Nanobody variants against a Fic family protein from Capnocytophaga

Target, the Capnocytophaga Fic family protein (possibly a single domain of it): QGVENSRSKTQGVKRQGVKRQGVEKARSNKKEKIIERIIAFCQEPHTLQEIAQELGFSDRYKMKRKYINPLLGDVLQMTSVESKNAPTQKYVVISK

Starting nanobody, numbered sequentially along its chain: QVQLVESGGGLVQAGGSLRLSCAASGSDFRVPGMGWYRQAPGKQRDFLAVIGSDGKTYYADSVKGRFTISRDNAKNTAYLQMNSLKVEDTAVYYCAAIFFPRNIMRYWGQGTQVTVSS

Computed backbone of the complex, before any changes:
């Protein structure tokens, strides 16, 4: 019964002290670690293939859609506008 | 939120070594990534090294083999060991903190001067 009401604010407050420690560590898990790795690796420009190899992805275009595209414009920039989809296109963290 | 304090800069002769420190404070959560950059007068700020919360490191080619980044997660402190220093390494060295998911390089330190004399 209490578990089914996990959306309840009462359950959130009760769990907040203990769950906050565990939830914060869990929220820094797989997806955030992948984005952290991309940002660290892309302090210098790299191609999708290089990024995928560094992070262990076999499908670089699936990786691009899931992790790179949401970062474009705010976090990452492409190094060549003429080669948007070219395999030689590189991605780098916006240094500004 | 996060404050960065660099230390360890100074004057050193070419061929010498320096160890820079960057302590991050003012936050209840671990800084996910920490990096070092430098800026010589009239030049753009250059990337040197970065280390993630998992200890993975990446270096600019210009310093690979001479500089080593490390961190102490318990202290939220990053270190840059600089060996075989050259006159062209003269610059203000900046620490940066990387936070997810909101911002990259959200916080910069004030910088520490490194001067390499021949």

All structures and binding outcomes here are predictions, with no experimental measurements behind them.

Our model estimated that D54E and Y58V, made together in CDR2 of the binder, diminished binding. Binder D54 had formed a salt bridge with target R37 while lying near the like charge of E36. Binder Y58 had rested against target A40, F41 and E54 and hydrogen-bonded to that glutamate. The variant could not be placed reliably, so its contacts were unknown. Losing the large ring was a plausible cost, but the changes were not separated.

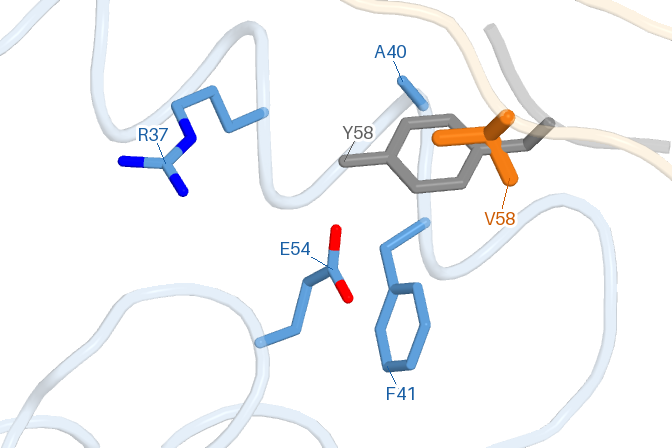
Y58V near target R37, A40, F41 and E54, with the old side chain in gray, the new one in orange and target residues in blue. Dashes in these pictures mark polar contacts in a single prediction; the discussion ignores those that don't recur across predictions.

Our calculations indicated that K56N with Y58F, again in CDR2 of the starting sequence, disfavored complex formation. Binder K56 had lain against target R37 and formed a salt bridge with target E54. Asparagine removed that charge, and phenylalanine removed the hydroxyl available to bond with the same glutamate. Losing these polar links may have mattered, though no dependable pose emerged to show it.

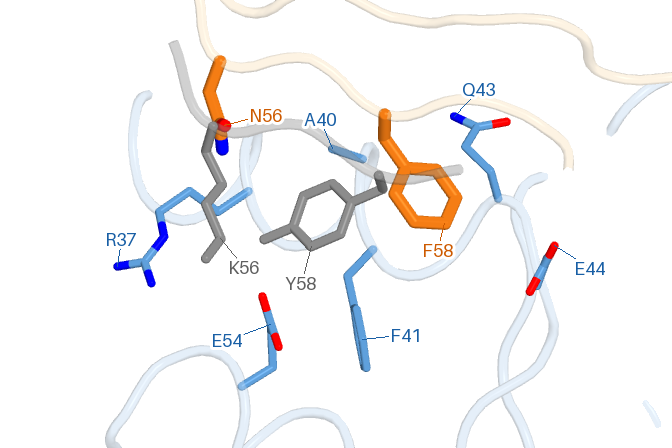
Y58F and K56N with target R37, A40, F41, Q43, E44 and E54.

P32L, in CDR1, left predicted affinity for the target much higher. The proline had touched target E36, whereas the leucine made no consistent contact, and binder I98 also lost its packing on target I39. The contacts did not explain the gain, although replacing a rigid proline may have let the loop settle differently. This variant became the parent sequence.

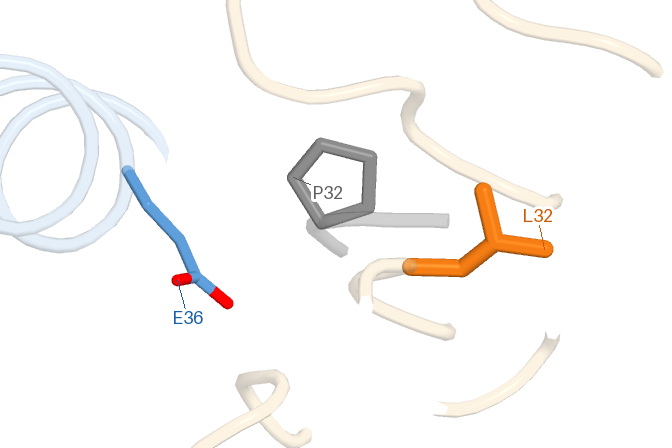
P32L beside target E36.

We assessed Y58W; in the predictions, the binder fell far short of the parent sequence. Like the tyrosine, the tryptophan packed against target R37, A40, F41 and E54 and hydrogen-bonded to E54. With the same partners engaged, the cause was not evident, though the larger ring may have fitted this helical surface less comfortably. Y58 was kept.

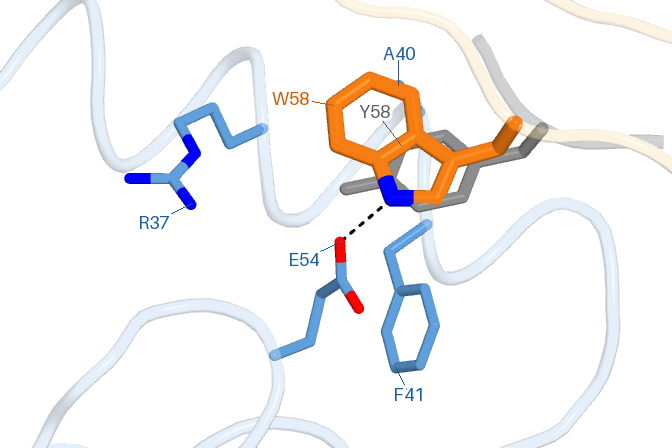
Y58W against target R37, A40, F41 and E54.

When it came to G33W in CDR1, computed binding got much worse. The glycine had only grazed target E36, and the tryptophan packed on E36 and A40. However, binder S53 lost its hydrogen bonding to E36, binder V50 left target Q43, and binder K56 came near the positive charge of target R37. The bulky ring seemed to gain its contacts at the expense of CDR2, and it was dropped.

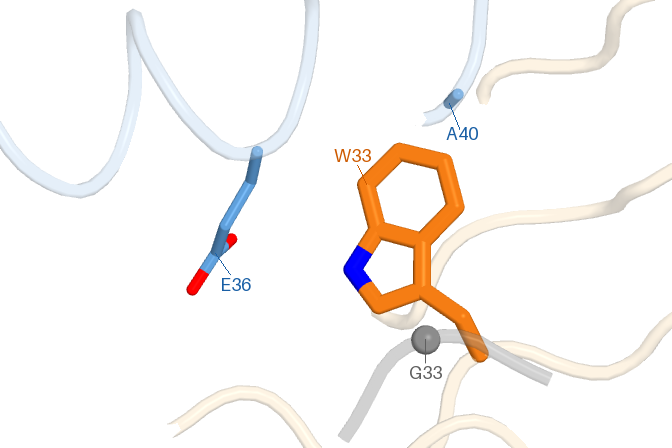
G33W with target E36 and A40.

Our model estimated that G52L in CDR2, together with I104L in CDR3, boosted binding. Where the glycine had hardly reached target E36, L52 lay across E36, R37 and A40. Binder L104 met the same hydrophobic target residues as the isoleucine, I39 and V75. The pose shifted, costing binder S53 its hydrogen bonding to E36 and binder V50 its contact with Q43. Filling the space at position 52 was a plausible benefit, but neither change was tested alone. Both entered the parent sequence.

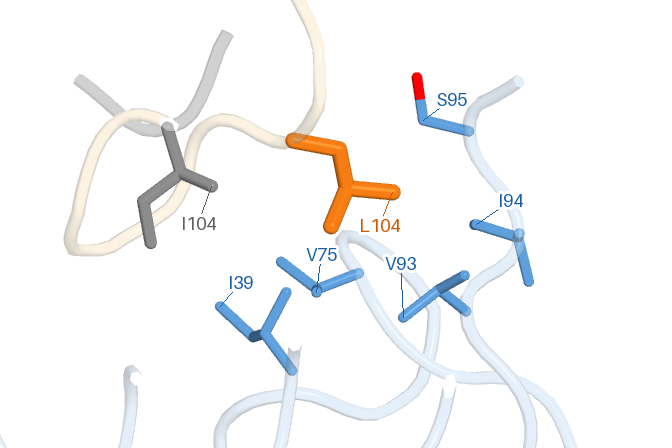
I104L near target I39, V75, V93, I94 and S95, with the old binder laid onto the new pose.

Our calculations indicated that Y58K with the reversion L104I strongly disfavored complex formation. Binder Y58 had been hydrogen-bonding to target R37 and E54. The lysine still touched A40 and F41 but paired with target E44 instead, while I104 lost target I39 and only brushed V75. In the shifted pose, binder S53 regained its bonding to E36, but binder K56 lost its salt bridge to E54. The new polar contacts apparently did not repay these losses, and neither change was kept.

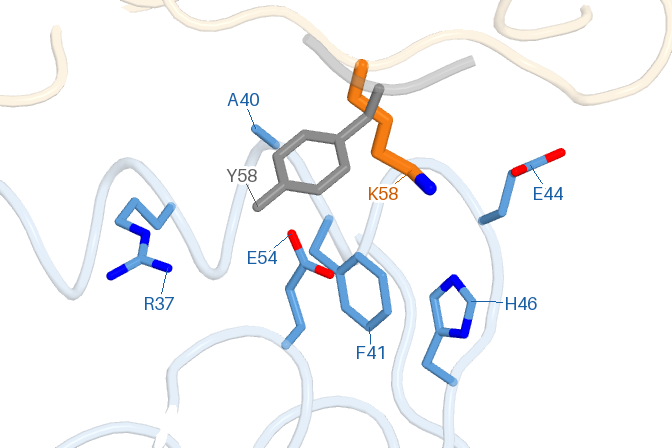
Y58K among target R37, A40, F41, E44, H46 and E54.

L52W appeared to leave predicted affinity much lower. The leucine had fitted against target E36, R37 and A40, whereas the tryptophan variant had no trustworthy pose. The space over this helix was probably too small for so large a ring, and L52 stayed.

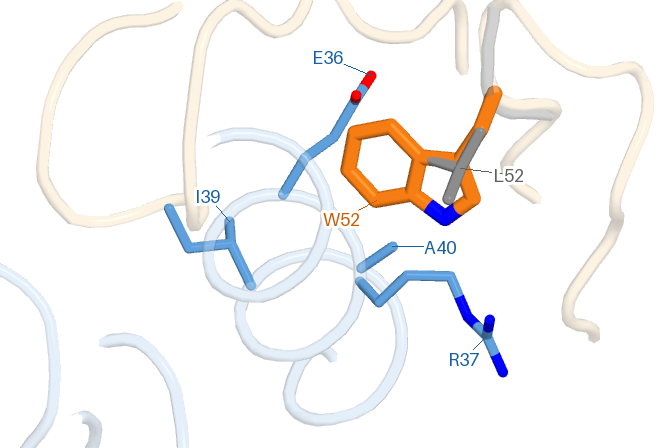
L52W near target E36, R37, I39 and A40, with the variant laid onto the earlier design's pose.

We assessed G33T; the binder was predicted to outperform the parent sequence. The threonine hydrogen-bonded to target E36, which glycine had scarcely touched. The pose shifted, and binder S53 recovered its hydrogen bonding to E36, including through the backbone. Unlike tryptophan, a small side chain with a hydroxyl seemed able to serve this glutamate without crowding CDR2. G33T was added to the parent sequence.

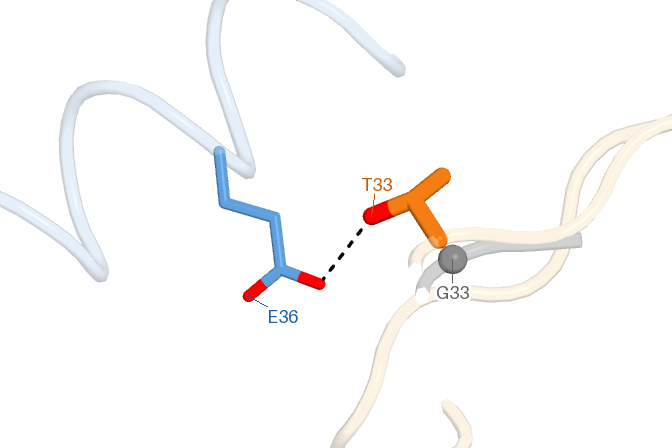
G33T beside target E36.

As for Y59G in CDR2, modelled binding stayed about where it was. Tyrosine and glycine alike made only marginal contact with target E44, suggesting that this side chain contributed little to the interface, unlike its neighbor Y58. The parent sequence kept Y59.

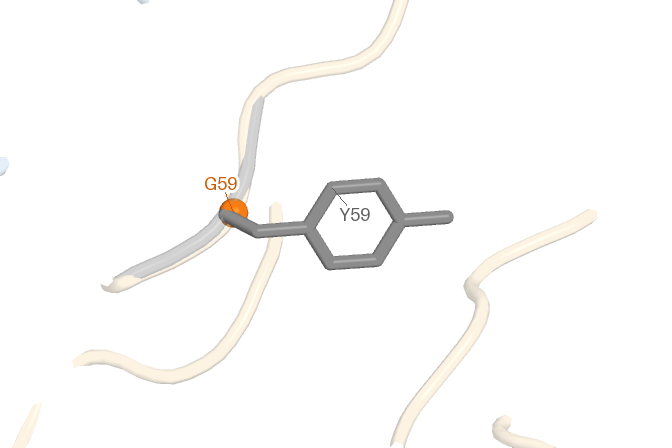
Y59G with the old binder laid onto the new pose and no target residue close enough to be drawn.

Our model estimated that L32F in CDR1 with L104N in CDR3 diminished binding. Binder L32 had at most skimmed target E36, and F32 found no lasting contact. N104 kept target V75 but lost I39, and binder F100 came away from target I35. A polar amide probably suited this hydrophobic patch poorly, although an effect of F32 could not be excluded. Both leucines were retained.

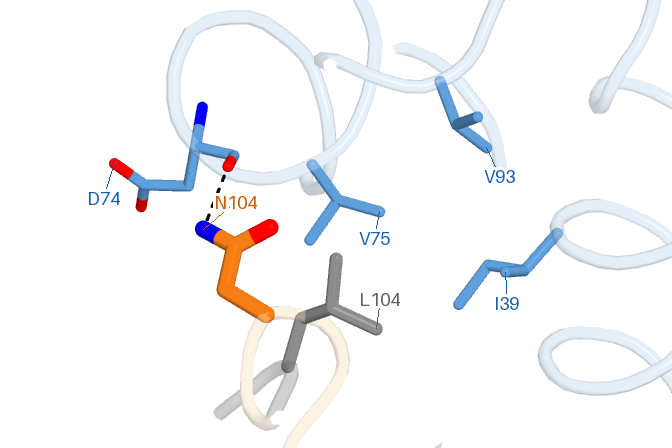
L104N near target I39, D74, V75 and V93.

Our calculations indicated that V50S, in CDR2, strongly disfavored complex formation. The valine had packed on target A40, which the serine hardly reached, and binder Y58 lost its hydrogen bond to target R37. The alanine's methyl group seemed to need a nonpolar partner large enough to cover it. V50 was kept.

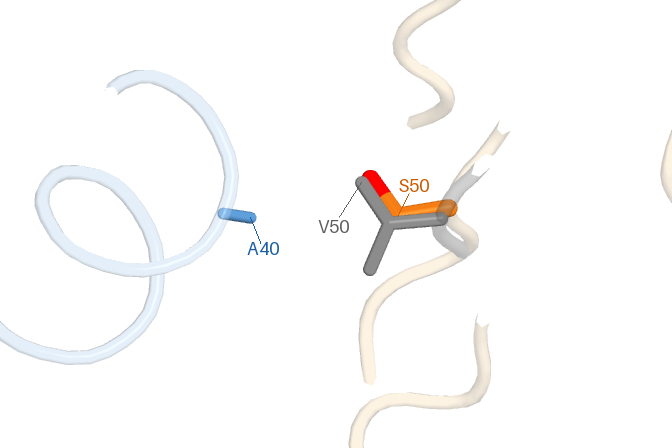
V50S opposite target A40.

L52Q seemed to leave predicted affinity essentially unchanged. The glutamine preserved the leucine's packing on target R37 and A40 and hydrogen-bonded to R37 and the backbone of E36. As the pose shifted, binder D54 formed a salt bridge with R37, and binder K56 and Y58 packed against that arginine. Binder T33 and S53, however, lost their hydrogen bonds to E36. The gains and losses apparently balanced, and L52 remained.

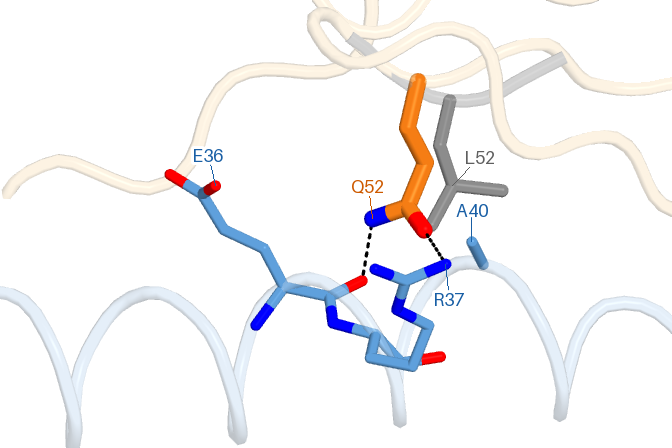
L52Q with target E36, R37 and A40.

We assessed K56D; the binder was computed to perform much like the parent sequence. The lysine had paired with target E54 while sitting near the like charge of R37. The aspartate gave up E54 and instead packed and formed a salt bridge with R37, which also gained a salt bridge from binder D54 and packing from binder Y58. Lying between opposite charges, position 56 seemed able to use either. The change was not adopted.

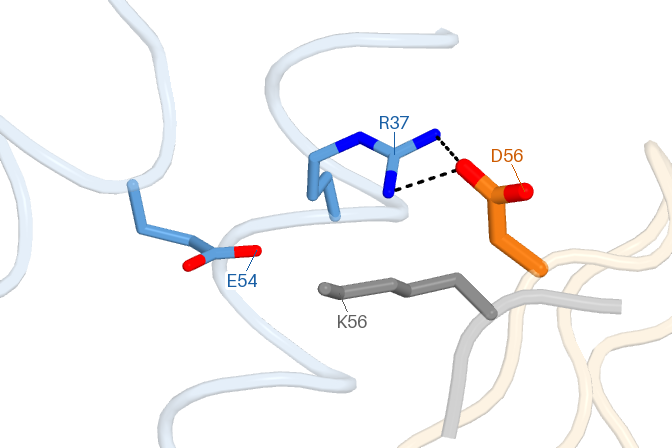
K56D between target R37 and E54.

With V50E, predicted binding got much worse. The valine's contact with target A40 was nonpolar, and the glutamate variant gave no reliable pose. Burying a charge against alanine would be costly, so this result, like the serine one, suggested a need for a hydrophobic side chain. V50 stayed.

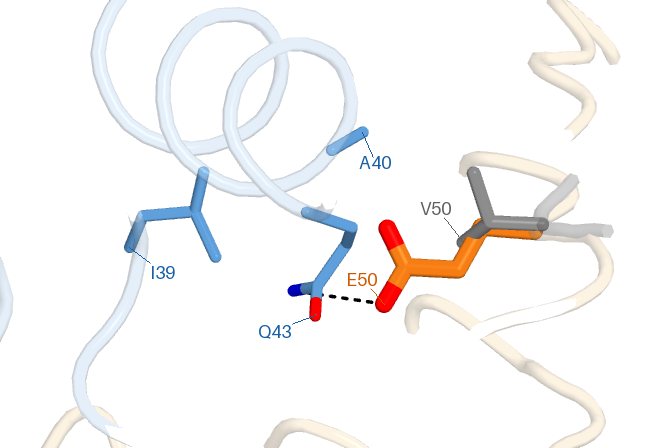
V50E near target I39, A40 and Q43.

Our model estimated that K56R diminished binding. The arginine packed against target R37, keeping the like-charge approach while losing the lysine's salt bridge to target E54. Binder Y58 also lost its hydrogen bond to R37. Whereas lysine and aspartate had each found an opposite charge, arginine seemed to bear repulsion without compensation, and it was set aside.

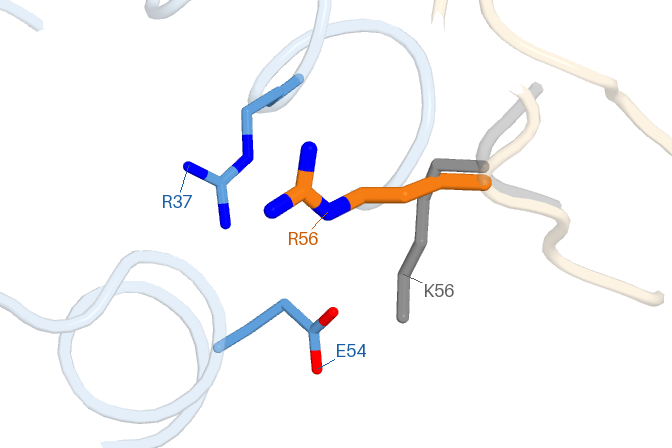
K56R with target R37 and E54.

Our calculations indicated that Y58Q disfavored complex formation. The glutamine still touched target A40 and F41 and hydrogen-bonded to target E54, but it lacked the tyrosine's packing on E54 and bond to R37. Binder K56 also lost its salt bridge. Tyrosine's flat ring and hydroxyl appeared to fit this site better than either a flexible amide or the larger tryptophan, and Y58 was retained.

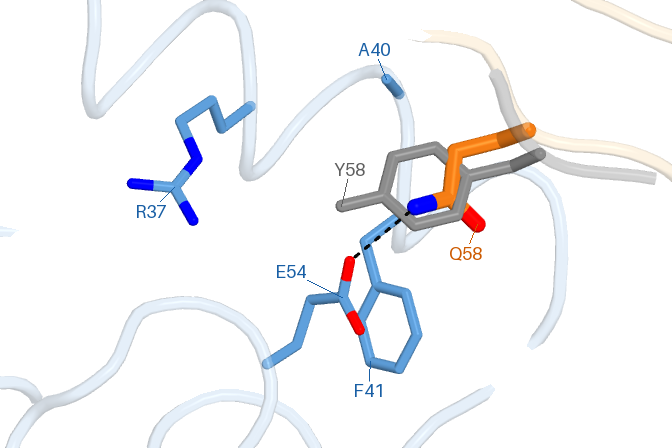
Y58Q against target R37, A40, F41 and E54.

L104F appeared to leave computed affinity about the same. The phenylalanine kept the leucine's contacts with target I39 and V75 and extended to V93. Binder Y58 gained packing on target R37, but binder F100 lost target I35. The hydrophobic patch seemed to accept a larger side chain without net benefit, so L104 stayed.

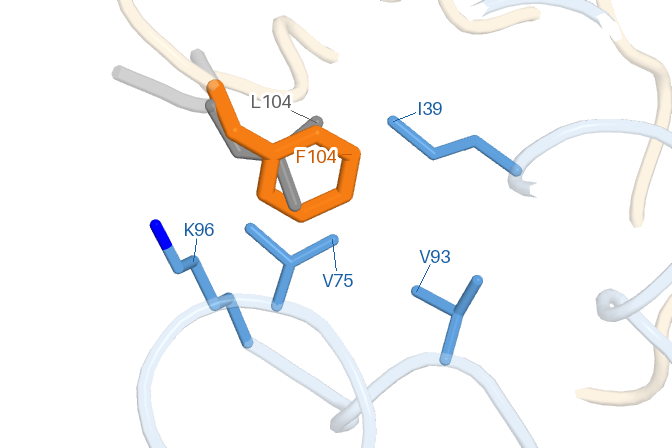
L104F near target I39, V75, V93 and K96.

We assessed F100P with M105R, both in CDR3; the binder was predicted to perform on a par with the parent sequence. F100 had packed on target I35 and I39, while the proline touched E36 instead. Binder P101 reached target E32, and binder L104 took over the contact with I35. Neither residue at position 105 engaged the target consistently. The loop may have compensated by redistributing its packing, and the changes were not carried forward.

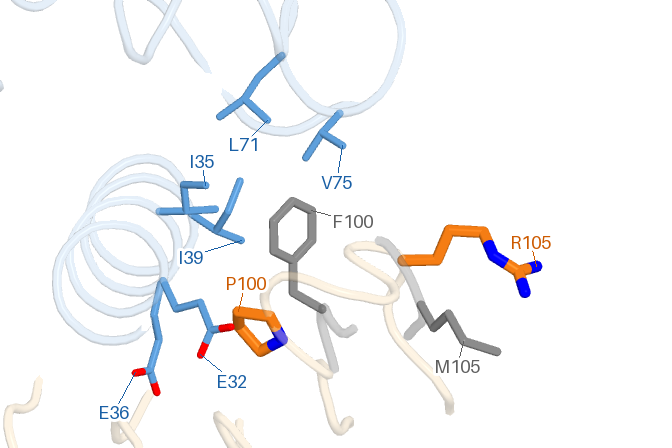
F100P and M105R with target E32, I35, E36, I39, L71 and V75.

The best design overall carried P32L, G33T, G52L and I104L. It had a confidently modelled interface and was predicted to bind far better than the starting nanobody.

Final sequence: QVQLVESGGGLVQAGGSLRLSCAASGSDFRVLTMGWYRQAPGKQRDFLAVILSDGKTYYADSVKGRFTISRDNAKNTAYLQMNSLKVEDTAVYYCAAIFFPRNLMRYWGQGTQVTVSS

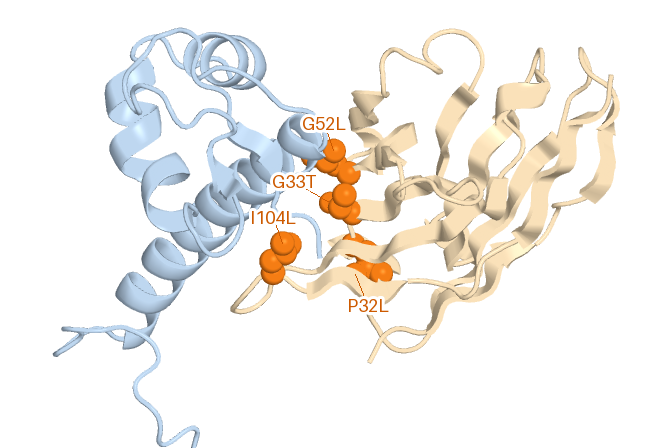
The whole final complex, with the target in pale blue, the binder in pale orange and side chains that differ from the start as orange spheres.

The predictions favored a binder that covered the target helix around E36, R37 and A40 with closely sized side chains. Nonpolar V50 suited target A40, a medium-sized leucine or glutamine at binder position 52 lay over R37 and A40, and small polar T33 and S53 hydrogen-bonded to target E36. Tyrosine was preferred at position 58, packing on target A40 and F41 while bonding to R37 and E54. Position 56 did best with a charge that found a partner, either lysine with target E54 or aspartate with R37.

In CDR3, the predictions favored leucine or phenylalanine at position 104 against target I39 and V75. Binder F100 covered target I35 and I39, though it could be replaced in a variant where L104 reached I35. Leucine was strongly preferred to proline at binder position 32 despite little direct contact. Framework Y37 and F47 met target Q43, with F47 also touching E44, but neither was varied. The changes to avoid, by these calculations, were tryptophan at binder positions 33, 52 or 58, serine or glutamate at 50, arginine at 56 and glutamine at 58.